A minibinder for a SnoaL-like domain-containing protein

The target was a SnoaL-like domain-containing protein from Sphingomonadaceae.

Target sequence: MTVSGLTDREQIYDLKVRYGRAVDTYDTDLMRSCFTEGATWRYDPIGGEGQLMRGWDEFSIFWAQMQEPMQCTHQFTNFTFDIQGDDAAYSCLLLAQHWPRDADFAGGKVPLFTVGGRYDSRARRTKSGWRIYEHRETTLWECGEAGAIWGQSG

Starting binder sequence: MNFFDLLDPEELRKFFAEYLISLNKELKESGEFSDEEIKEILKEAKKEFMKLMTPDQQKEIARLYII

Backbone model:
Amino acid sequence: MTVSGLTDREQIYDLKVRYGRAVDTYDTDLMRSCFTEGATWRYDPIGGEGQLMRGWDEFSIFWAQMQEPMQCTHQFTNFTFDIQGDDAAYSCLLLAQHWPRDADFAGGKVPLFTVGGRYDSRARRTKSGWRIYEHRETTLWECGEAGAIWGQSG
Amino acid sequence: MNFFDLLDPEELRKFFAEYLISLNKELKESGEFSDEEIKEILKEAKKEFMKLMTPDQQKEIARLYII
């Protein structure tokens, strides 16, 4: 039990849930509120290393464009925490579904793109609560066609 | 053979991401554009690059936007 009636691990869990809500609802203010000013983002593809993005200015380039082609849901499970004072490492599994914004569910032909991944991330306690300062996701498997969501030419 | 055929997937993503990051910084530093205008310029830049790519190359670029 900590201040506010929530443990630190409960607060970090809630932070990750807010992150998921922000991405699934395309809520830019909520998304930005999940991170420290100098946070980093990295999304490692299967067998590779992703582009490191430093600060909101770099991340927002990609964040701003994801809303147009797709909708998504993000589900997080199997959390582990290593909390040391005002610094924490956490991990969790990800199951995310992405589909075109104009998908015809009634027609039964929805091209889904699924990511099975793992977050290995770090958060710190700030005056505004816990915030993510190192956001790292590794894709472990995927299913479907990423390009189908993006309206590929050719 | 297009220019992007010379890049492996990691190099392709890095080249494209670094290009957009550099362009975004230049546009912001100019003071000439609103945030919304910059978003549209970057969107058009993405579209123009995608036209020059194979479907497999486009798939690699799409991963930068799947969050």

All structures and outcomes described here were predicted by computation, and none was verified in the laboratory.

The first variant carried Arg13Asn in the binder's first helix, where the arginine had rested against target Pro45. Predicted binding was greatly reduced. Asn13 found no lasting partner, and binder Ala17, Lys39 and Leu42 also lost contacts, although others formed elsewhere. The spread of these changes suggested that the cost came from a wider shift of the interface.

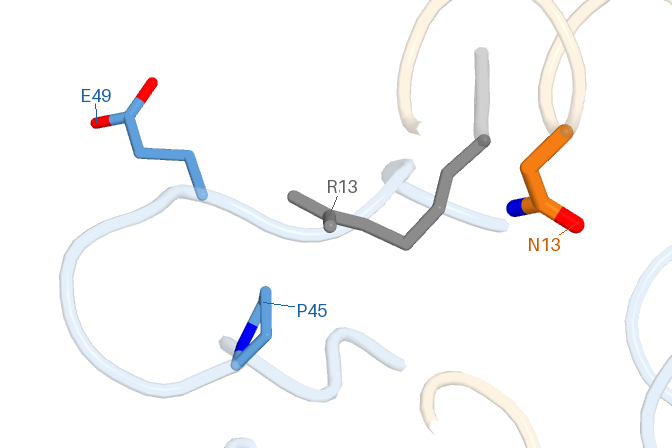
Arg13Asn near target Pro45 and Glu49, with the old side chain in gray, the new one in orange and target residues in blue. These views use one predicted model apiece and draw its polar contacts as dashes; only those that persist from model to model count as bonds in the text.

Lys46Gln changed a second-helix residue that lay against target Trp150. The edit was predicted to be harmless, and the starting design remained the incumbent. Gln46 leaned on target Gln65 instead, perhaps trading one modest contact for another.

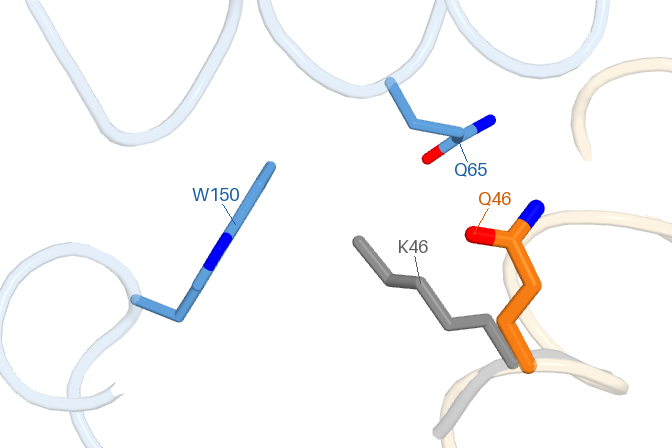
Lys46Gln with target Gln65 and Trp150.

Further along that helix, Lys51Val replaced a lysine with no persistent target contact. Predicted binding was unchanged, and the edit was not kept. Valine was equally unengaged, which probably explained why its different charge and shape mattered so little.

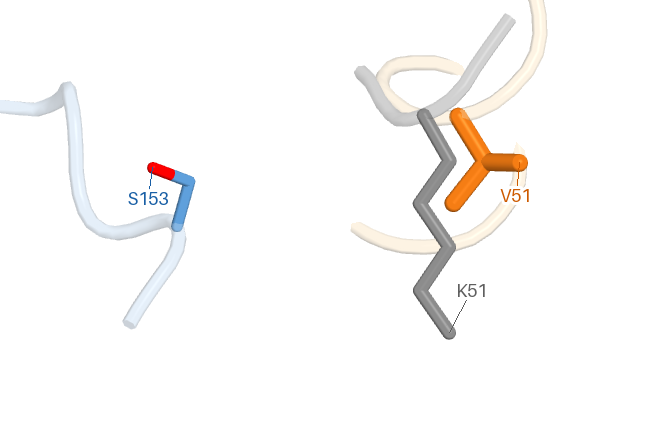
Lys51Val with target Ser153.

Ala62Asp/Tyr65Pro altered the third helix, where both original residues touched target Trp150 and the tyrosine also met target Phe62 and Gln65. The calculation strongly disfavored the pair. Asp62 only grazed target Trp150 and Gly151, Pro65 only brushed target Tyr43 and Met66, and binder Lys59 lost its salt bridge to target Glu145. Proline can disrupt a helix, and a carboxylate is a poor partner for an aromatic face, so either edit could have contributed.

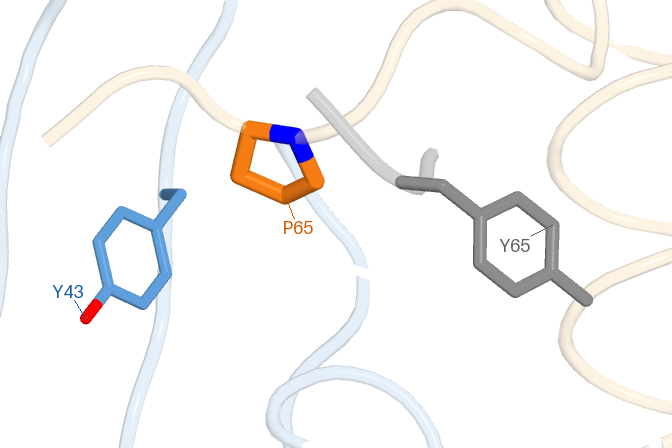
Tyr65Pro near target Tyr43, with the old binder laid onto the new pose.

Lys28Ala removed a first-helix side chain that lay along target Asp57 and formed a salt bridge with it. This was predicted to be very harmful. The binder could no longer be placed reliably, so new contacts could not be assigned. The lysine may have helped to position its helix through its length, its charge or both.

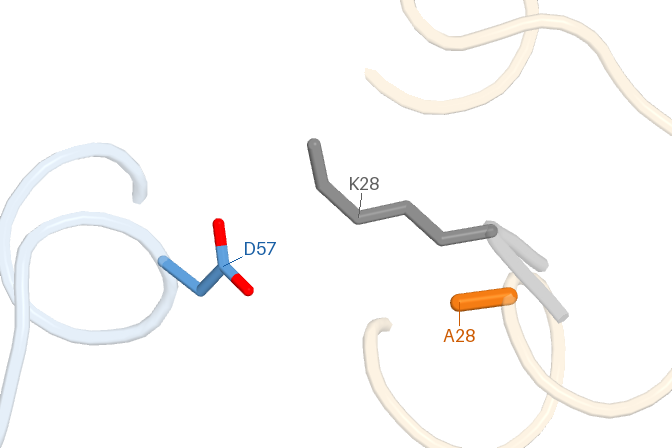
Lys28Ala with target Asp57.

In Arg13Ile/Asn24Tyr, the arginine beside target Pro45 was replaced along with an asparagine that touched target Ile61 and hydrogen-bonded to the backbone of target Asp57. Predicted binding was reduced. Ile13 made no stable contact, while Tyr24 met both of the asparagine's partners and formed its own hydrogen bond to Asp57. Binder Ile67 also parted from target Phe59. Accommodating the larger ring may have shifted the binder, but the effects of the edits could not be separated.

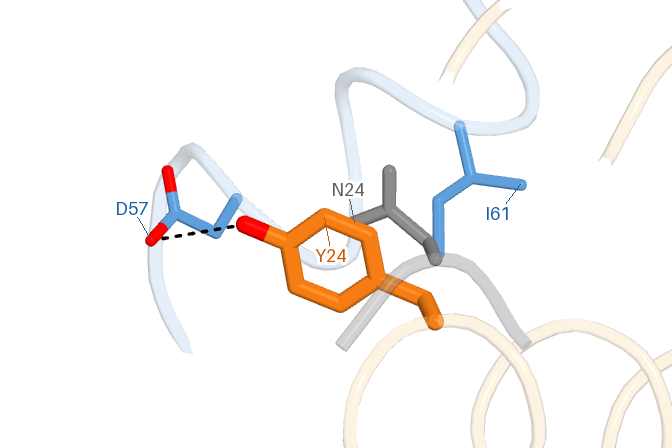
Asn24Tyr with target Asp57 and Ile61.

Ala62Glu/Ile66Met changed the alanine beside target Trp150 and an isoleucine in the binder's tail that lay among target Met70, His98, Phe113 and Ala146. The combination was heavily disfavored by the calculation. No dependable arrangement of the complex emerged, leaving no contacts to explain the result. An acid at position 62 was again a plausible liability, although the flexible methionine could also have been responsible.

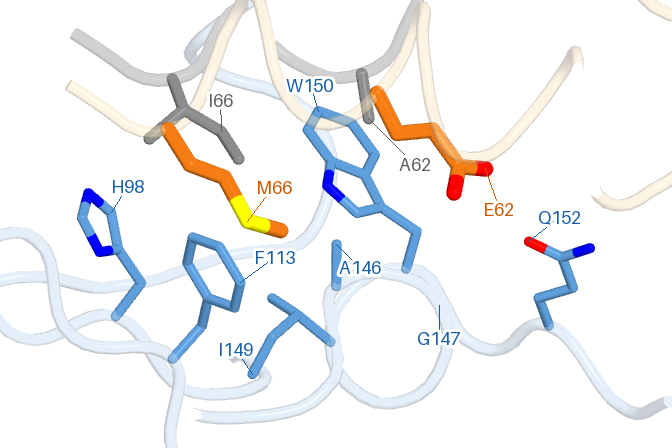
Ala62Glu/Ile66Met with target His98, Phe113, Ala146 and Trp150.

Glu10Asp shortened an acidic side chain in the first helix that sat close to the similarly charged target Glu49. The calculation favored this variant, and it became the incumbent. Asp10 made only glancing contact with target Pro45, Gly47, Gly48 and Glu49, while binder Ile67 lost touch with target Val23. Since the charge was retained, the likely benefit was a shorter reach that eased repulsion from the target loop.

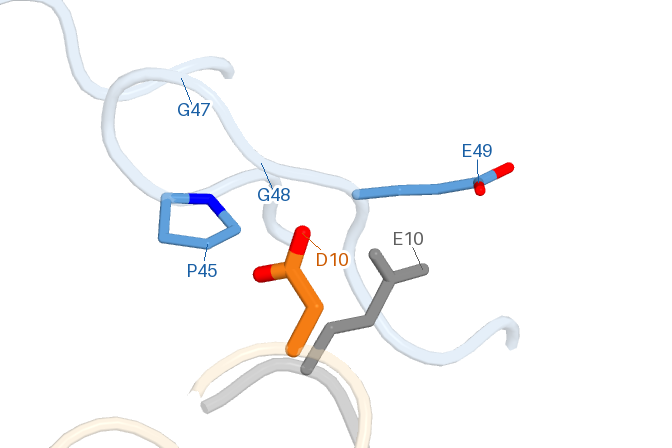
Glu10Asp with target Pro45, Gly47, Gly48 and Glu49.

On that background, Met50Leu replaced a second-helix methionine that touched target Trp150. Predicted binding stayed about level, and methionine was retained. Leu50 did not engage the target consistently, suggesting that this contact with the tryptophan contributed little.

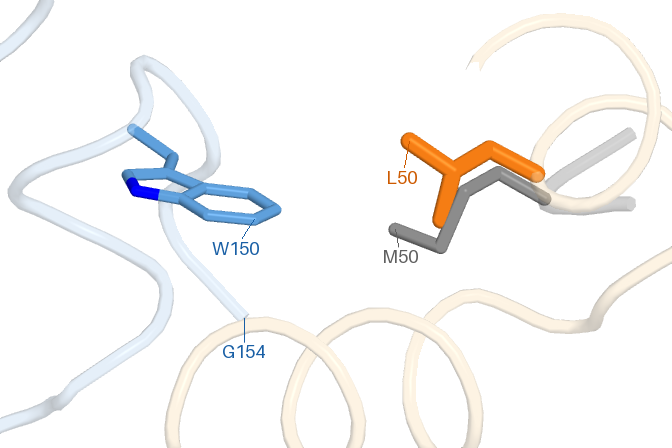
Met50Leu with target Trp150 and Gly154.

Ile61Asp introduced a charge at a third-helix position that had no regular partner on the target. Predicted binding was sharply reduced. The binder's placement became uncertain, and interface contacts offered no explanation. The isoleucine may have supported the binder's own fold, a role poorly suited to a charged residue with little tendency to form helices.

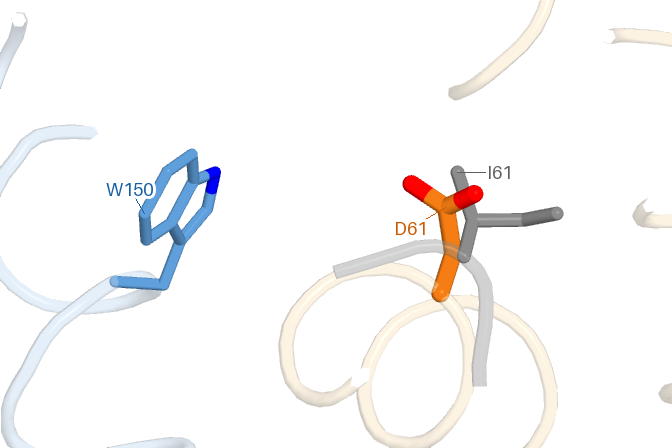
Ile61Asp with target Trp150.

Lys46Leu/Tyr65Arg exchanged two neighbors of target Trp150, of which the tyrosine also lay against target Phe62 and Gln65. Together the edits were predicted to be very harmful. Leu46 had no sustained contact, and Arg65 kept only the tryptophan. Binder Lys43 also separated from target Gln65. Losing a ring that spanned several target side chains was a likely cause, particularly as position 46 had tolerated glutamine, but a cost from leucine could not be excluded.

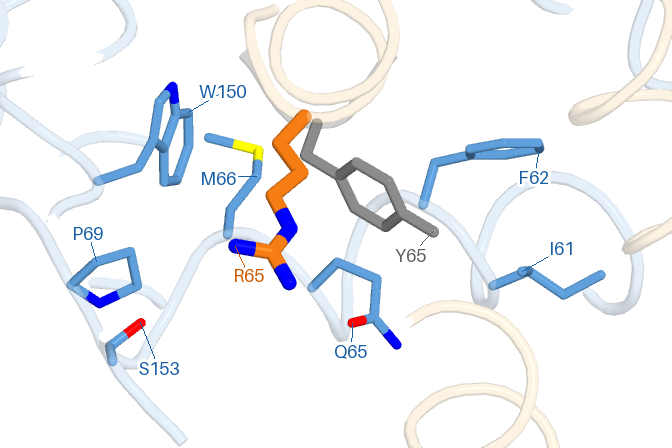
Tyr65Arg with target Phe62, Gln65, Met66 and Trp150.

Ile67Phe enlarged the binder's terminal residue, which sat among target Tyr43, Phe59, Trp63 and Met66 and made a backbone hydrogen bond to target His74. Predicted binding improved, and the new incumbent carried both Asp10 and Phe67. Phenylalanine preserved those interactions and also reached target Phe62. Binder Ala17 and Ile21 gained contact with that same residue, and Asp10 formed a hydrogen bond to the backbone of target Glu49. The ring probably filled this largely aromatic pocket more completely than isoleucine had.

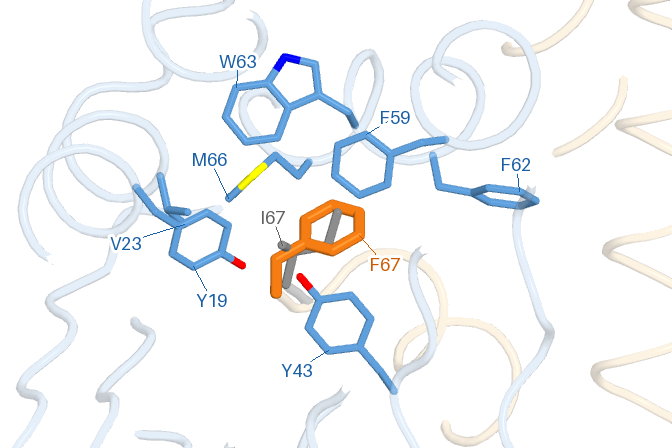
Ile67Phe among target Tyr43, Phe59, Phe62, Trp63 and Met66.

Lys59Glu/Tyr65Leu reversed the charge of the third-helix residue paired with target Glu145 and replaced the tyrosine lying across target Phe62, Gln65 and Trp150. This variant was disfavored by the calculation. Glu59 hydrogen-bonded to the backbone of target Ala146 and Gly147 but placed its negative charge beside Glu145, while Leu65 retained the tyrosine's partners. Charge repulsion, the loss of a broad aromatic surface or both may have outweighed the new bonds.

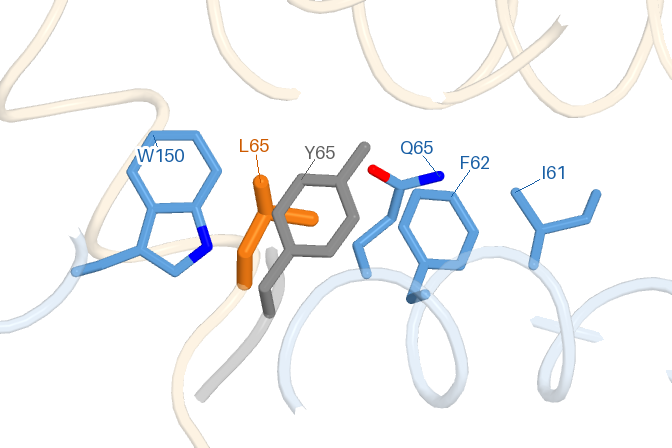
Tyr65Leu with target Ile61, Phe62, Gln65 and Trp150.

Arg13Thr/Lys14Arg changed adjacent first-helix residues, the arginine resting on target Pro45 and the lysine just reaching target Gln51. The calculation showed no clear preference, so the incumbent stood. Thr13 was disengaged, and Arg14 hydrogen-bonded to the backbone of target Glu49 as binder Asp10 lost its own bond there. Arg13 was thus replaceable in this setting, possibly because the neighboring arginine supplied another hold on the same target loop.

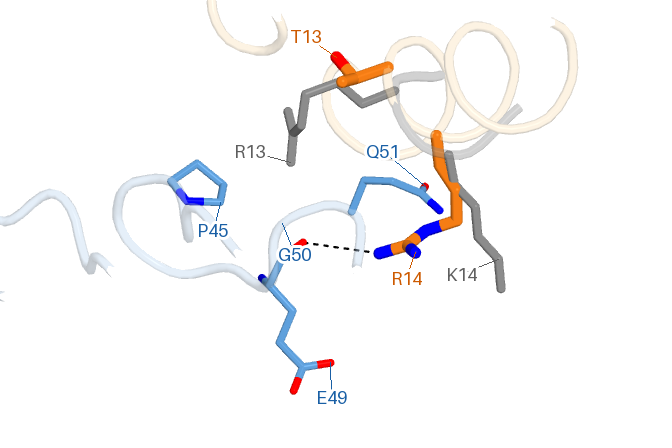
Arg13Thr/Lys14Arg with target Pro45, Glu49, Gly50 and Gln51.

Ala62Leu put a larger nonpolar group where alanine touched target Trp150. It was predicted to be harmless but was not carried forward. Leu62 stayed against the tryptophan, which gained a contact with binder Ile66 and lost one with Lys46. There appeared to be room here, making bulk alone an unlikely explanation for the earlier results with acids at this position.

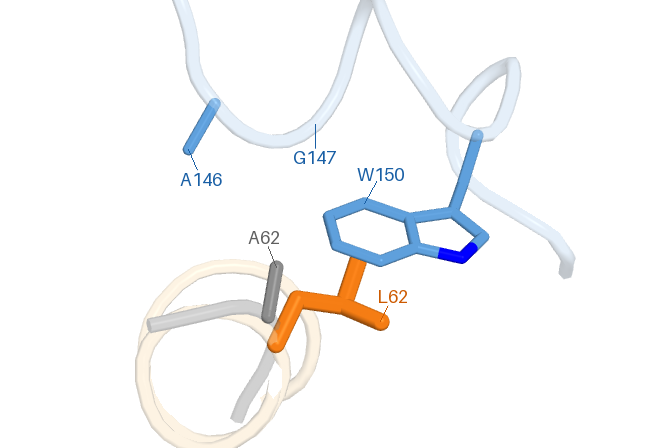
Ala62Leu with target Ala146, Gly147 and Trp150.

Tyr65Met changed only the tyrosine that met target Phe62, Gln65 and Trp150. The edit was predicted to be harmful. Methionine touched the same residues, although binder Asp10 lost its hydrogen bond to target Glu49. As a single edit, this gave the clearest evidence for tyrosine at position 65, where a flexible chain probably could not match the fit of a flat, rigid ring.

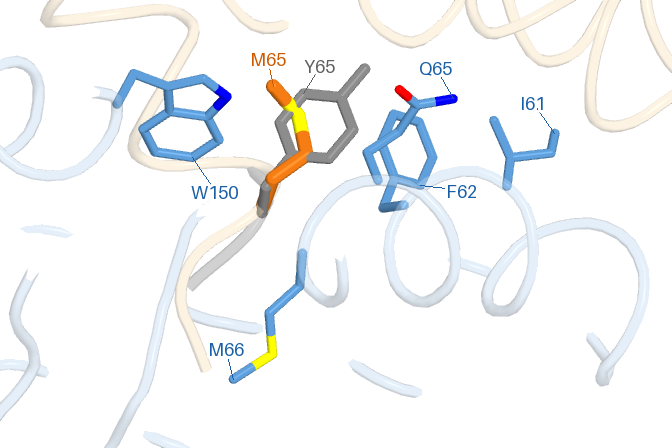
Tyr65Met with target Phe62, Gln65, Met66 and Trp150.

Asp10Thr/Phe67Tyr removed the acid that touched target Gly48 and bonded to the Glu49 backbone, and added a hydroxyl to the ring in the aromatic pocket. Predicted binding was essentially unchanged, and neither edit was kept. Thr10 only skimmed the loop. Tyr67 remained among target Tyr43, Phe59, Trp63 and Met66, hydrogen-bonded to the backbone of target Phe62 and Trp63, and used its own backbone to bond to target Tyr19 and Tyr119. The new bonds may merely have repaid the cost of burying a hydroxyl, or the two edits may have offset each other.

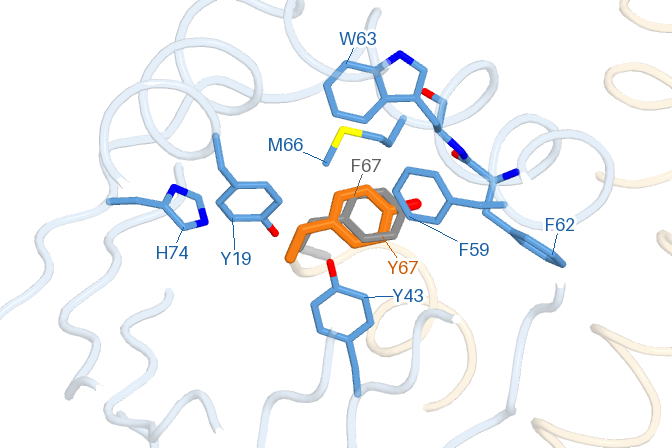
Phe67Tyr with target Tyr19, Tyr43, Phe59, Phe62, Trp63 and Met66.

Lys14Ser/Ile66Leu shortened the lysine at the edge of target Gln51 and reshaped the tail residue then touching target His98, Phe113, Ala146 and Ile149. The pair was predicted to be helpful and became the incumbent. Ser14 hydrogen-bonded to Gln51, while Leu66 kept His98 and Phe113 and met target Trp150. Target Gln65 also gained hydrogen bonds from binder Tyr65 and the Leu42 backbone, along with contact from Lys46. A short polar group and a differently branched nonpolar one may each have fitted better, but neither was tried alone.

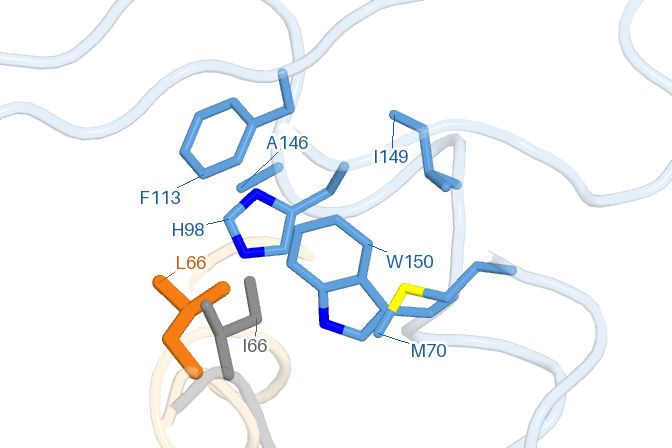
Ile66Leu with target His98, Phe113, Ala146, Ile149 and Trp150.

The best design overall combined Glu10Asp/Lys14Ser/Ile66Leu/Ile67Phe. Its predicted binding was greatly improved over the start, and its interface was modelled with confidence.

Final binder sequence: MNFFDLLDPDELRSFFAEYLISLNKELKESGEFSDEEIKEILKEAKKEFMKLMTPDQQKEIARLYLF

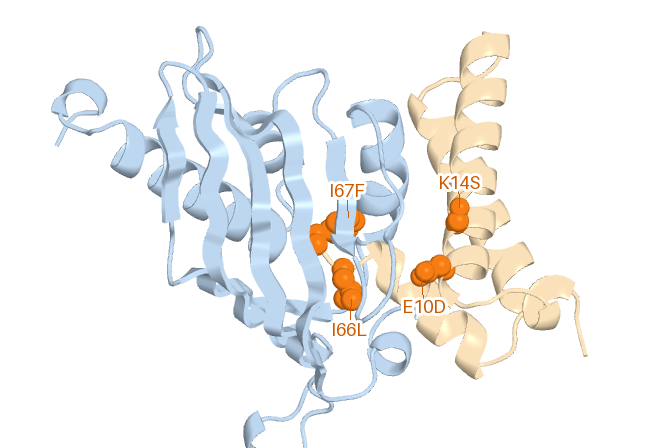
The final complex, with the target in pale blue, the binder in pale orange and the side chains that differ from the start as orange spheres.

The predictions favored a binder anchored by its third helix and tail. Position 67 suited an aromatic ring in the pocket formed by target Tyr43, Phe59, Phe62, Trp63 and Met66, position 66 a branched nonpolar side chain against target His98 and Phe113, and position 65 a tyrosine over target Phe62 and Gln65. Alanine or leucine served at position 62 beside target Trp150, and the best design kept salt bridges from Lys59 and Arg63 to target Glu145 and Glu142. Along the first helix, it retained nonpolar Ala17, Leu20 and Ile21 over the patch around target Ile61 and Phe62. The calculation preferred lysine at position 28 beside target Asp57 and aspartate over glutamate at position 10, while Ser14 was favored in company with Leu66.

The predictions argued against replacing Tyr65, trimming Lys28 to alanine, or putting asparagine at binder position 13 or aspartate at position 61. Acids at binder positions 59 and 62 and tyrosine at position 24 also appeared only in disfavored variants, though always alongside another edit.